Nanobody design against a Hadesarchaea flavin reductase family protein

The target is a flavin reductase family protein from Hadesarchaea archaeon, possibly a single domain of it: MKLDVAPERSYRLLYPRQIVLVGCCSPDGKPNALTIAWFMPLSMSPPLVGISVSPKRYSHSLIEQTGDFTVNIPTMDILEKVHLFGSVSGKNVEKFASLGLTAEKARLVKSPIVKECVAHLECRLTESLRTGDHTLFIGEVLAAYADERFFRNGKFDLKIFRGIYQVGGSEYATISEITKEVGKY

The starting nanobody (VHH), numbered sequentially along its chain, is: DVQLVESGGGSVQAGGSLRLSCAASGRTSSILLAAWFRQAPGKEREFVVAIILSIGDPSYADSVKGRFTISVDNAKDTVYLQMNSLKPEDTAVYYCAAVKPSSDLEEHDFYWGLGTQVTVSS

Backbone model:
Amino acid sequence: MKLDVAPERSYRLLYPRQIVLVGCCSPDGKPNALTIAWFMPLSMSPPLVGISVSPKRYSHSLIEQTGDFTVNIPTMDILEKVHLFGSVSGKNVEKFASLGLTAEKARLVKSPIVKECVAHLECRLTESLRTGDHTLFIGEVLAAYADERFFRNGKFDLKIFRGIYQVGGSEYATISEITKEVGKY
Amino acid sequence: DVQLVESGGGSVQAGGSLRLSCAASGRTSSILLAAWFRQAPGKEREFVVAIILSIGDPSYADSVKGRFTISVDNAKDTVYLQMNSLKPEDTAVYYCAAVKPSSDLEEHDFYWGLGTQVTVSS
């Protein structure tokens, strides 16, 4: 028998989800970042990524004003800090110094990358769409790079890559190194 | 809720030491991060130090690194700031702050204490 879930909570059936840090900055260059679970690749040509952000978040106004953002892939060794980056507003405090991660200059965009993350996308904002109580920001990926220890042959090595996945609430998981390749016996 | 009360402020000559205390009361078992901030007259509140309680990982502002040390007494629900080699520019009101874990990454403000004055004379 299948349990009913209220439609307004139906997004929970799409969890666990990988979480990322979205780097942004104020127009005068003060860095910020926000942890989100609501992101996805949207296109290969042109290379587009989408992030869904509530207008209640300080980062929302920063992305609108600055017109770029970064997507940074964290690992479980920094879980508590990553959680805090999603739990504390950067409006009144500078999160990098206060929460113990490092803003680093990006190659092509104004928004910083998060140094402790193992992979980075540098995105130019190309479109915004109001999607109910969130805004879908669509960014063109101008640069993408990853730590070669973790990413080889076009994929992350699950023997050593311990990505952060939100189960729900404040509960997180990572991916097992157990894999199966279809078509091999 | 969490209530935070600072103590231990006062006046000291340059080069001296002070130890600030922050006593937490209420639902303190869920605090994830404790921090100290300070505000000098005419300036914005600035970060001094924070510690993530579950892993004991302190982060210090560059201006105080090597001179200030944060510590925690879980039995007393108290966080301390040991301030050594004090300078006149350390003169400020010092605020204790705390963060609880959020559900579903909802943002919450810091819980703030009322502050304690530290004055460092030349």

All structures and outcomes here come from prediction, not from measurement.

The first mutant changes Ala50 to Lys and Ile52 to Val in CDR2. Ala50 grazes target Ser98, and Ile52 rests against target Glu80, Lys81 and Leu84. Predicted affinity is far lower than for the starting design, which stays the current lead. No reliable pose emerges, though a lysine may fit poorly so near target Lys81.

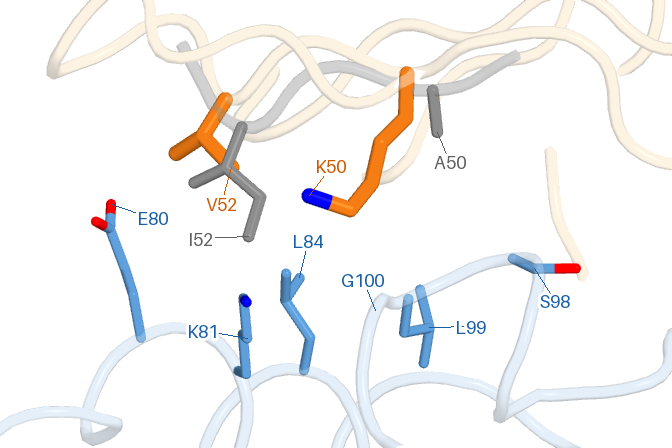
Ile52 to Val and Ala50 to Lys near target Glu80, Lys81, Leu84 and Ser98, with old side chains gray, new ones orange and target residues blue. Each close-up shows one of several predicted models, with close polar atoms joined by dashes; the text follows the consensus of the predictions, so the two can differ.

Ile55 to Arg in CDR2 is paired with Leu105 to Asn in CDR3. Ile55 brushes target Glu80, while Leu105 contacts target Thr35, His83 and Gly86 and hydrogen-bonds through its backbone to target Arg57. The mutant comes out far behind in the prediction. Arg55 forms a salt bridge with target Glu80, but Asn105 keeps only the backbone bond, and nearby binder Ser102 and Asp104 lose polar contacts. Lost leucine packing may outweigh the new charge pair.

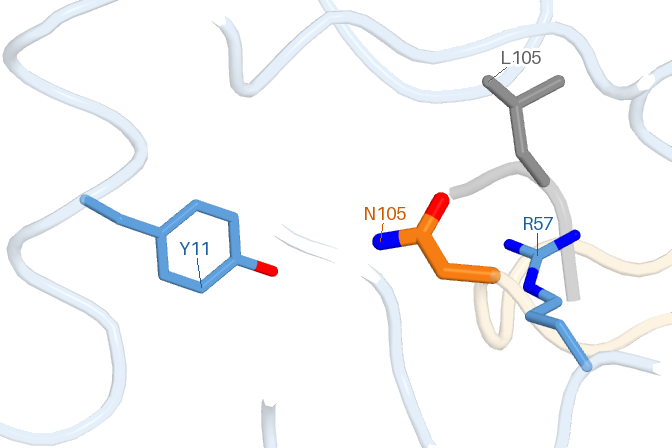
Leu105 to Asn beside target Tyr11 and Arg57, with the old binder superposed on the new pose.

Next come Leu32 to Glu in CDR1, Ile52 to Met and Leu105 to Thr. Leu32 and Ile52 both lean on target Leu84, and Leu105 meets the same helix at His83 and Gly86. Predicted binding is sharply reduced, and the complex cannot be modelled with confidence. Polar side chains plausibly cover this helix less well than leucines.

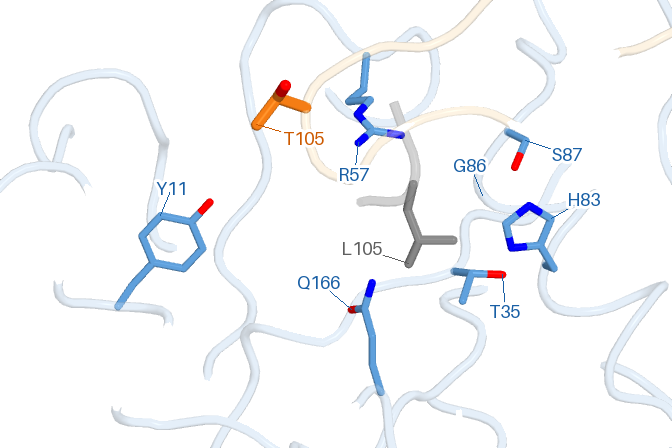
Leu105 to Thr, placed on the earlier pose, among target Thr35, Arg57, His83 and Gly86.

Another mutant combines Ile52 to Leu, Asp104 to Ser and Leu105 to Ile. Ile52 and Leu105 touch that helix, while Asp104 forms a salt bridge with target Arg12 and hydrogen-bonds to the backbone of target Gly169. Predicted affinity is much lower. There is no dependable pose to inspect, but the missing charge or the altered hydrophobic shapes could be responsible.

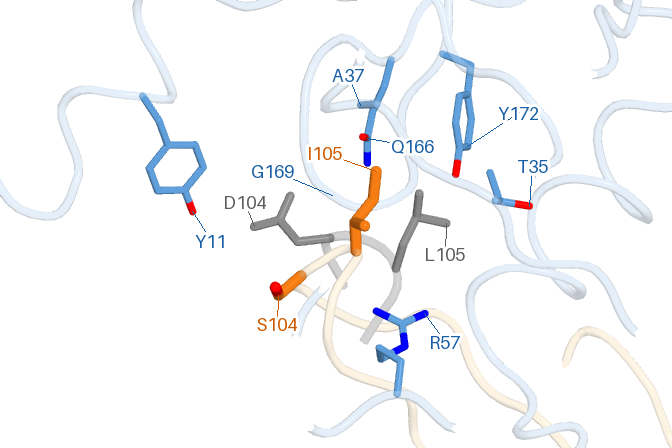
Leu105 to Ile and Asp104 to Ser near target Thr35, Arg57, Gln166 and Gly169.

Ile52 to Trp comes with His108 to Ser in CDR3. Ile52 lies on target Glu80, Lys81 and Leu84, and His108 bonds backbone to backbone with target Ser87. In the prediction this pair falls far behind, with no trustworthy pose. Tryptophan may be too bulky here, although its effect is not isolated.

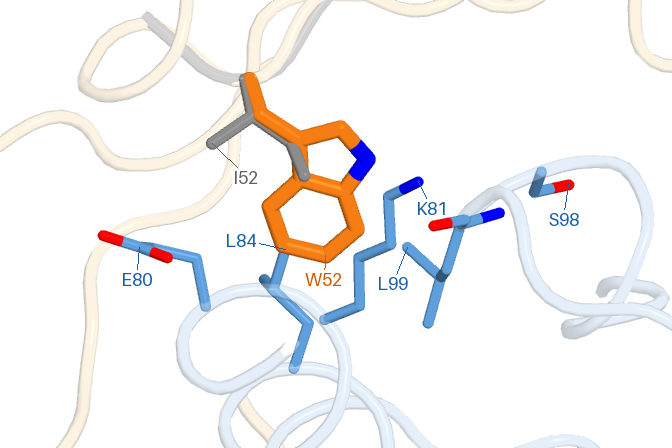
Ile52 to Trp, placed on the earlier pose, beside target Glu80, Lys81 and Leu84.

Leu33 to Tyr in CDR1 joins Pro101 to Val and Ser102 to Ala in CDR3. Leu33 contacts target Leu84, Pro101 skims target His83, and Ser102 hydrogen-bonds to target Ser87 and, through its backbone, target His83. Predicted binding is improved, and all three replacements enter the current lead. Tyr33 still meets target Leu84, reaches target Ser98 and Leu99, and hydrogen-bonds to the Ser98 backbone. Val101 remains peripheral, Ala102 keeps only the backbone bond, and binder Asp104 shifts from target Gly169 to Gln166. Tyrosine's longer reach and hydroxyl are a plausible explanation, but the credit cannot be divided.

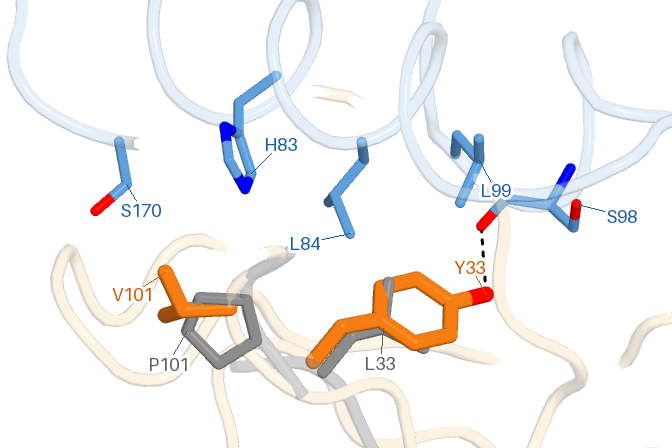
Leu33 to Tyr and Pro101 to Val with target His83, Leu84, Ser98 and Leu99.

On this background, Asp104 to Glu accompanies Leu105 to Asn. Asp104 now bonds to target Gln166, and Leu105 touches target Thr35, Arg57, Gly86 and Gln166. Predicted affinity is far lower than the current lead's. Glu104 finds no stable partner, Asn105 only grazes target Tyr11 and Arg57, and binder Ala102 loses its bond to target His83. The longer acid and polar amide together appear to unseat this part of CDR3.

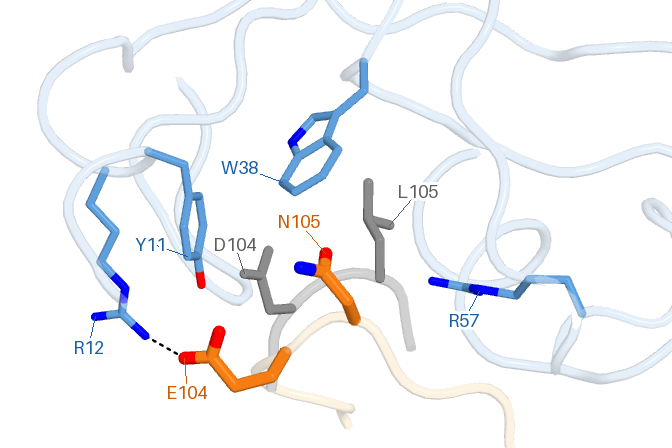
Leu105 to Asn and Asp104 to Glu near target Tyr11, Arg12 and Arg57, with the old binder superposed on the new pose.

Ser103 to Asp and His108 to Lys also lie in CDR3. Ser103 lightly touches target Gly169 and Ser170, and His108 pairs its backbone with that of target Ser87. The mutant comes out ahead in the prediction and becomes the current lead. Both positions keep their contacts, so these do not explain the gain. Binder Asp104 returns from target Gln166 to Gly169 and Leu105 regains target His83, which may reflect a better seated loop.

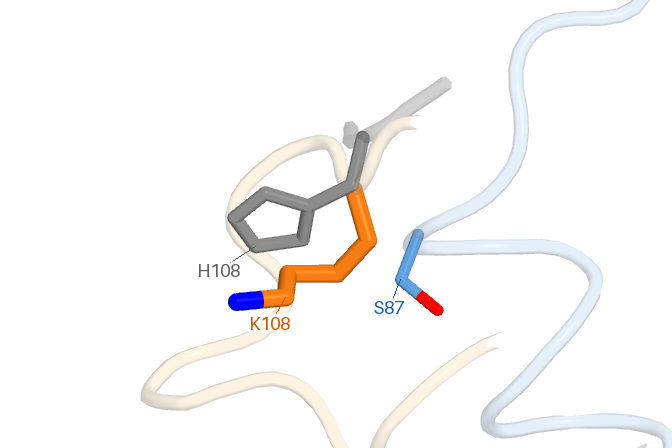
His108 to Lys beside target Ser87.

The next replacements are Leu32 to Ile and, in CDR3, Glu106 to Asn. Leu32 sits on target Leu84, while Glu106 brushes target Arg57 and Ser87. Predicted binding is reduced. Ile32 keeps the same partner and Asn106 skims target Gly86 and Ser87, so the contacts offer no clear cause.

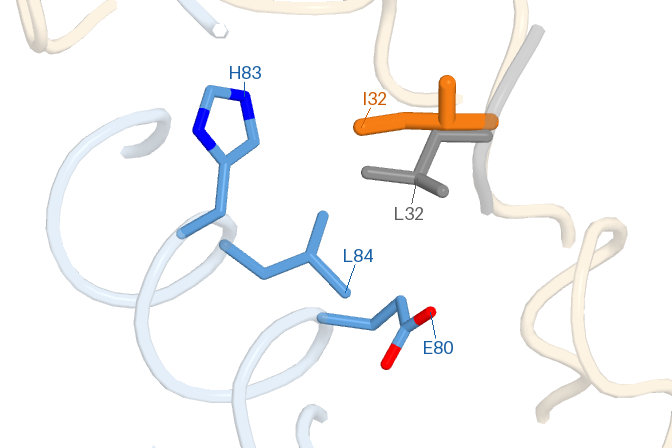
Leu32 to Ile near target Glu80, His83 and Leu84.

Asp104 to Tyr is tried with Leu105 to Gly. In the current lead, Asp104 engages target Arg12 and Gly169, and Leu105 engages target Arg57, His83 and Gly86. The prediction puts this mutant far behind. Tyr104 lies against target Tyr15, Gln166 and Gly169 and hydrogen-bonds to Tyr15, while Gly105 hardly reaches target Arg57. The ring apparently cannot make up for the lost salt bridge, backbone bonds and leucine packing.

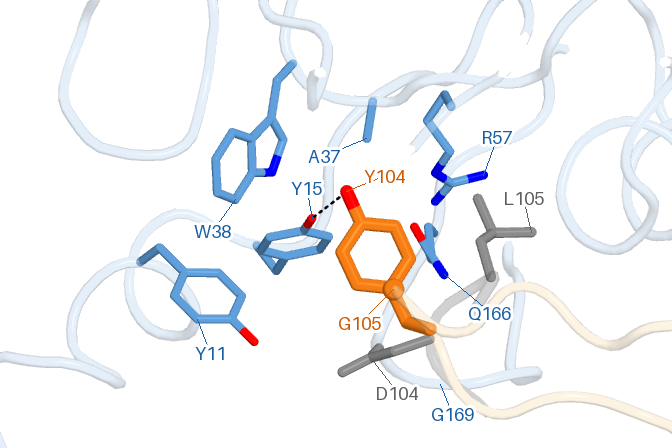
Asp104 to Tyr and Leu105 to Gly among target Tyr15, Arg57, Gln166 and Gly169.

Tyr33 to Ile, Asp57 to Met and Asp104 to Gly span all three CDRs. Tyr33 contacts target Leu84, Ser98 and Leu99, and the aspartates form salt bridges with target Lys81 and Arg12, respectively. Predicted affinity is much lower, and the pose is uncertain. Removing acids that face positive side chains, along with the tyrosine ring, probably costs too much anchoring.

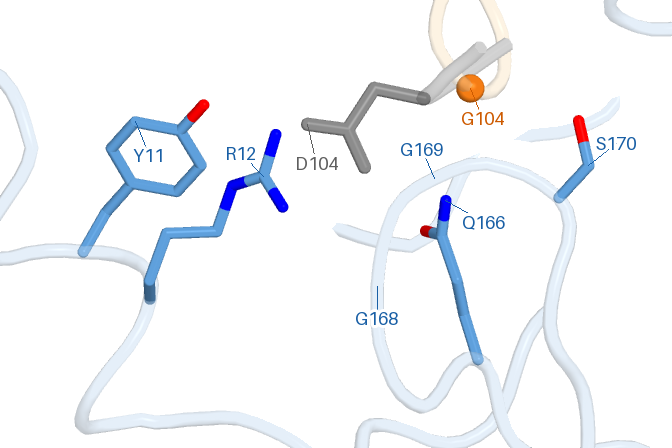
Asp104 to Gly near target Arg12, Gln166 and Gly169.

Ala50 to Arg comes with Val101 to Ile and Glu107 to Asp. Ala50 grazes target Ser98, Val101 skims target His83 and Ser170, and Glu107 in CDR3 rests on target Ser89. Predicted binding is greatly reduced. Ile101 stays peripheral and Asp107 gains a salt bridge with target Arg57, but binder Asp104 loses its bonds to target Gly169. Arg50 reaches target Ala97 and Leu99 while approaching target Lys81, so repulsion may contribute, as it may with lysine at this position.

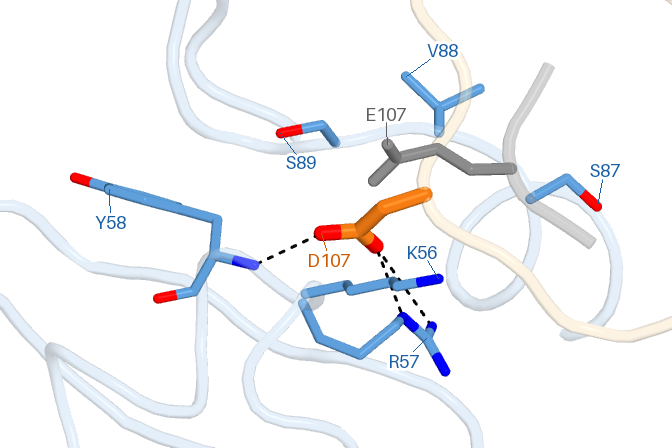
Glu107 to Asp beside target Arg57, Tyr58 and Ser89.

Leu32 to Gly is combined with Ser54 to Asn in CDR2 and Phe110 to Leu in CDR3. Leu32 covers target Leu84, Ser54 brushes target Glu80, and Phe110 spans target Val88 and Val93. This set comes out far behind in the prediction. Asn54 changes little, but Gly32 has no lasting contact and Leu110 retains only target Val93. Thinner hydrophobic cover is a likely cause.

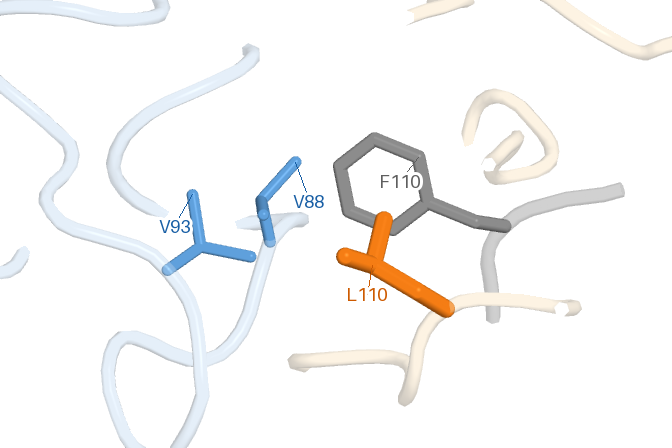
Phe110 to Leu with target Val88 and Val93.

Leu32 to Phe joins Val99 to Gln and Lys100 to Glu, both in CDR3. Leu32 touches target Leu84, Val99 touches target Val88, and Lys100 has no regular target partner. Predicted affinity is lower. Phe32 spreads over target Glu80, His83 and Leu84, Gln99 stays on target Val88, and Glu100 remains unengaged. The contacts do not explain the drop, though a polar amide may suit valine poorly.

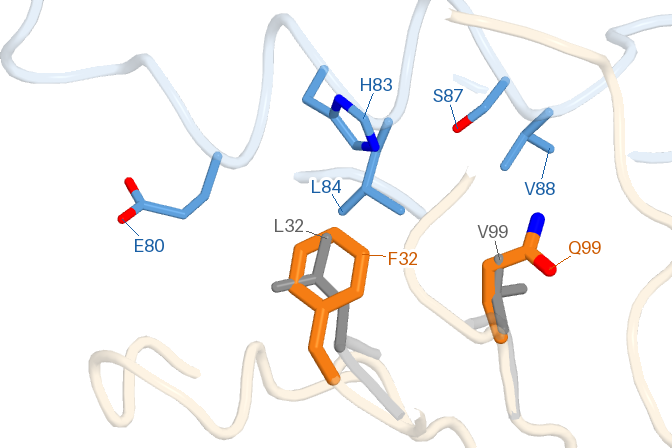
Leu32 to Phe and Val99 to Gln near target Glu80, His83, Leu84 and Val88.

Ser54 to Asp is paired with Asp103 to Pro. Both old residues make only glancing contact, Ser54 with target Glu80 and Asp103 with target Gly169 and Ser170. Predicted binding is strongly reduced. Asp54 brings negative charge close to target Glu80. Pro103 gains a backbone bond with target Ser170, but binder Asp104 loses its bonds to target Gly169 and Leu105 leaves target His83. Repulsion and a reshaped loop could both matter.

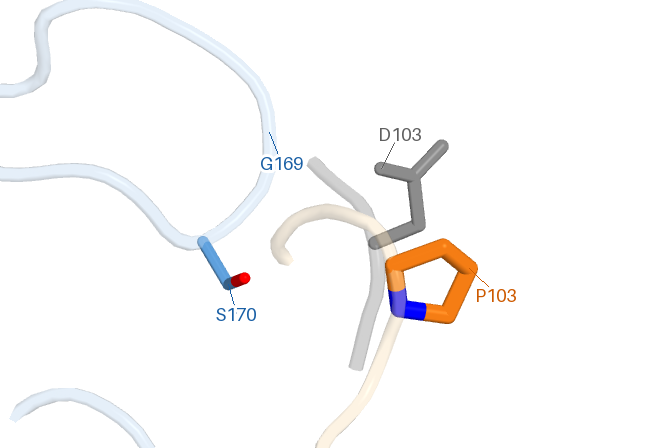
Asp103 to Pro beside target Gly169 and Ser170.

The best design carries Leu33 to Tyr, Pro101 to Val, Ser102 to Ala, Ser103 to Asp and His108 to Lys. Its interface is modelled with confidence, and its predicted affinity is far higher than the starting nanobody's. Its sequence is: DVQLVESGGGSVQAGGSLRLSCAASGRTSSILYAAWFRQAPGKEREFVVAIILSIGDPSYADSVKGRFTISVDNAKDTVYLQMNSLKPEDTAVYYCAAVKVADDLEEKDFYWGLGTQVTVSS

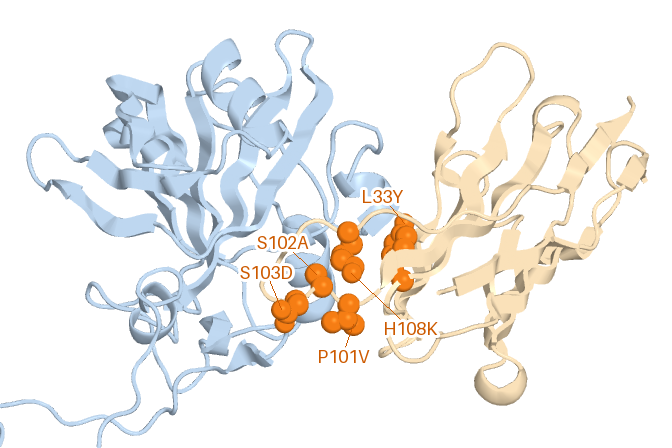
The final complex, with the target pale blue, the binder pale orange and side chains that differ from the start as orange spheres.

The predictions favor hydrophobic cover of target Leu84 by binder Leu32, Tyr33 and Ile52, with the tyrosine extending to target Ser98 and Leu99. Binder Val99, Phe110 and framework Phe37 cover the target's Val88 and Val93 patch, while framework Phe47 meets target Ala97 and Ser98. The favored binder has short acids at 57 and 104, facing target Lys81 and Arg12, and leucine at 105 against target His83 and Gly86. Its CDR3 backbone bonds to target Arg57, His83, Ser87 and Gly169, and positions 102 and 108 accept new side chains while keeping their backbone bonds.

The predictions disfavor mutants that replace Ile52, Asp104 or Leu105, shrink Leu32 or Phe110, or put a long positive side chain at 50 or an acid at 54 near like charges on the target. Every mutant carries several replacements, so these preferences for single positions remain inferences.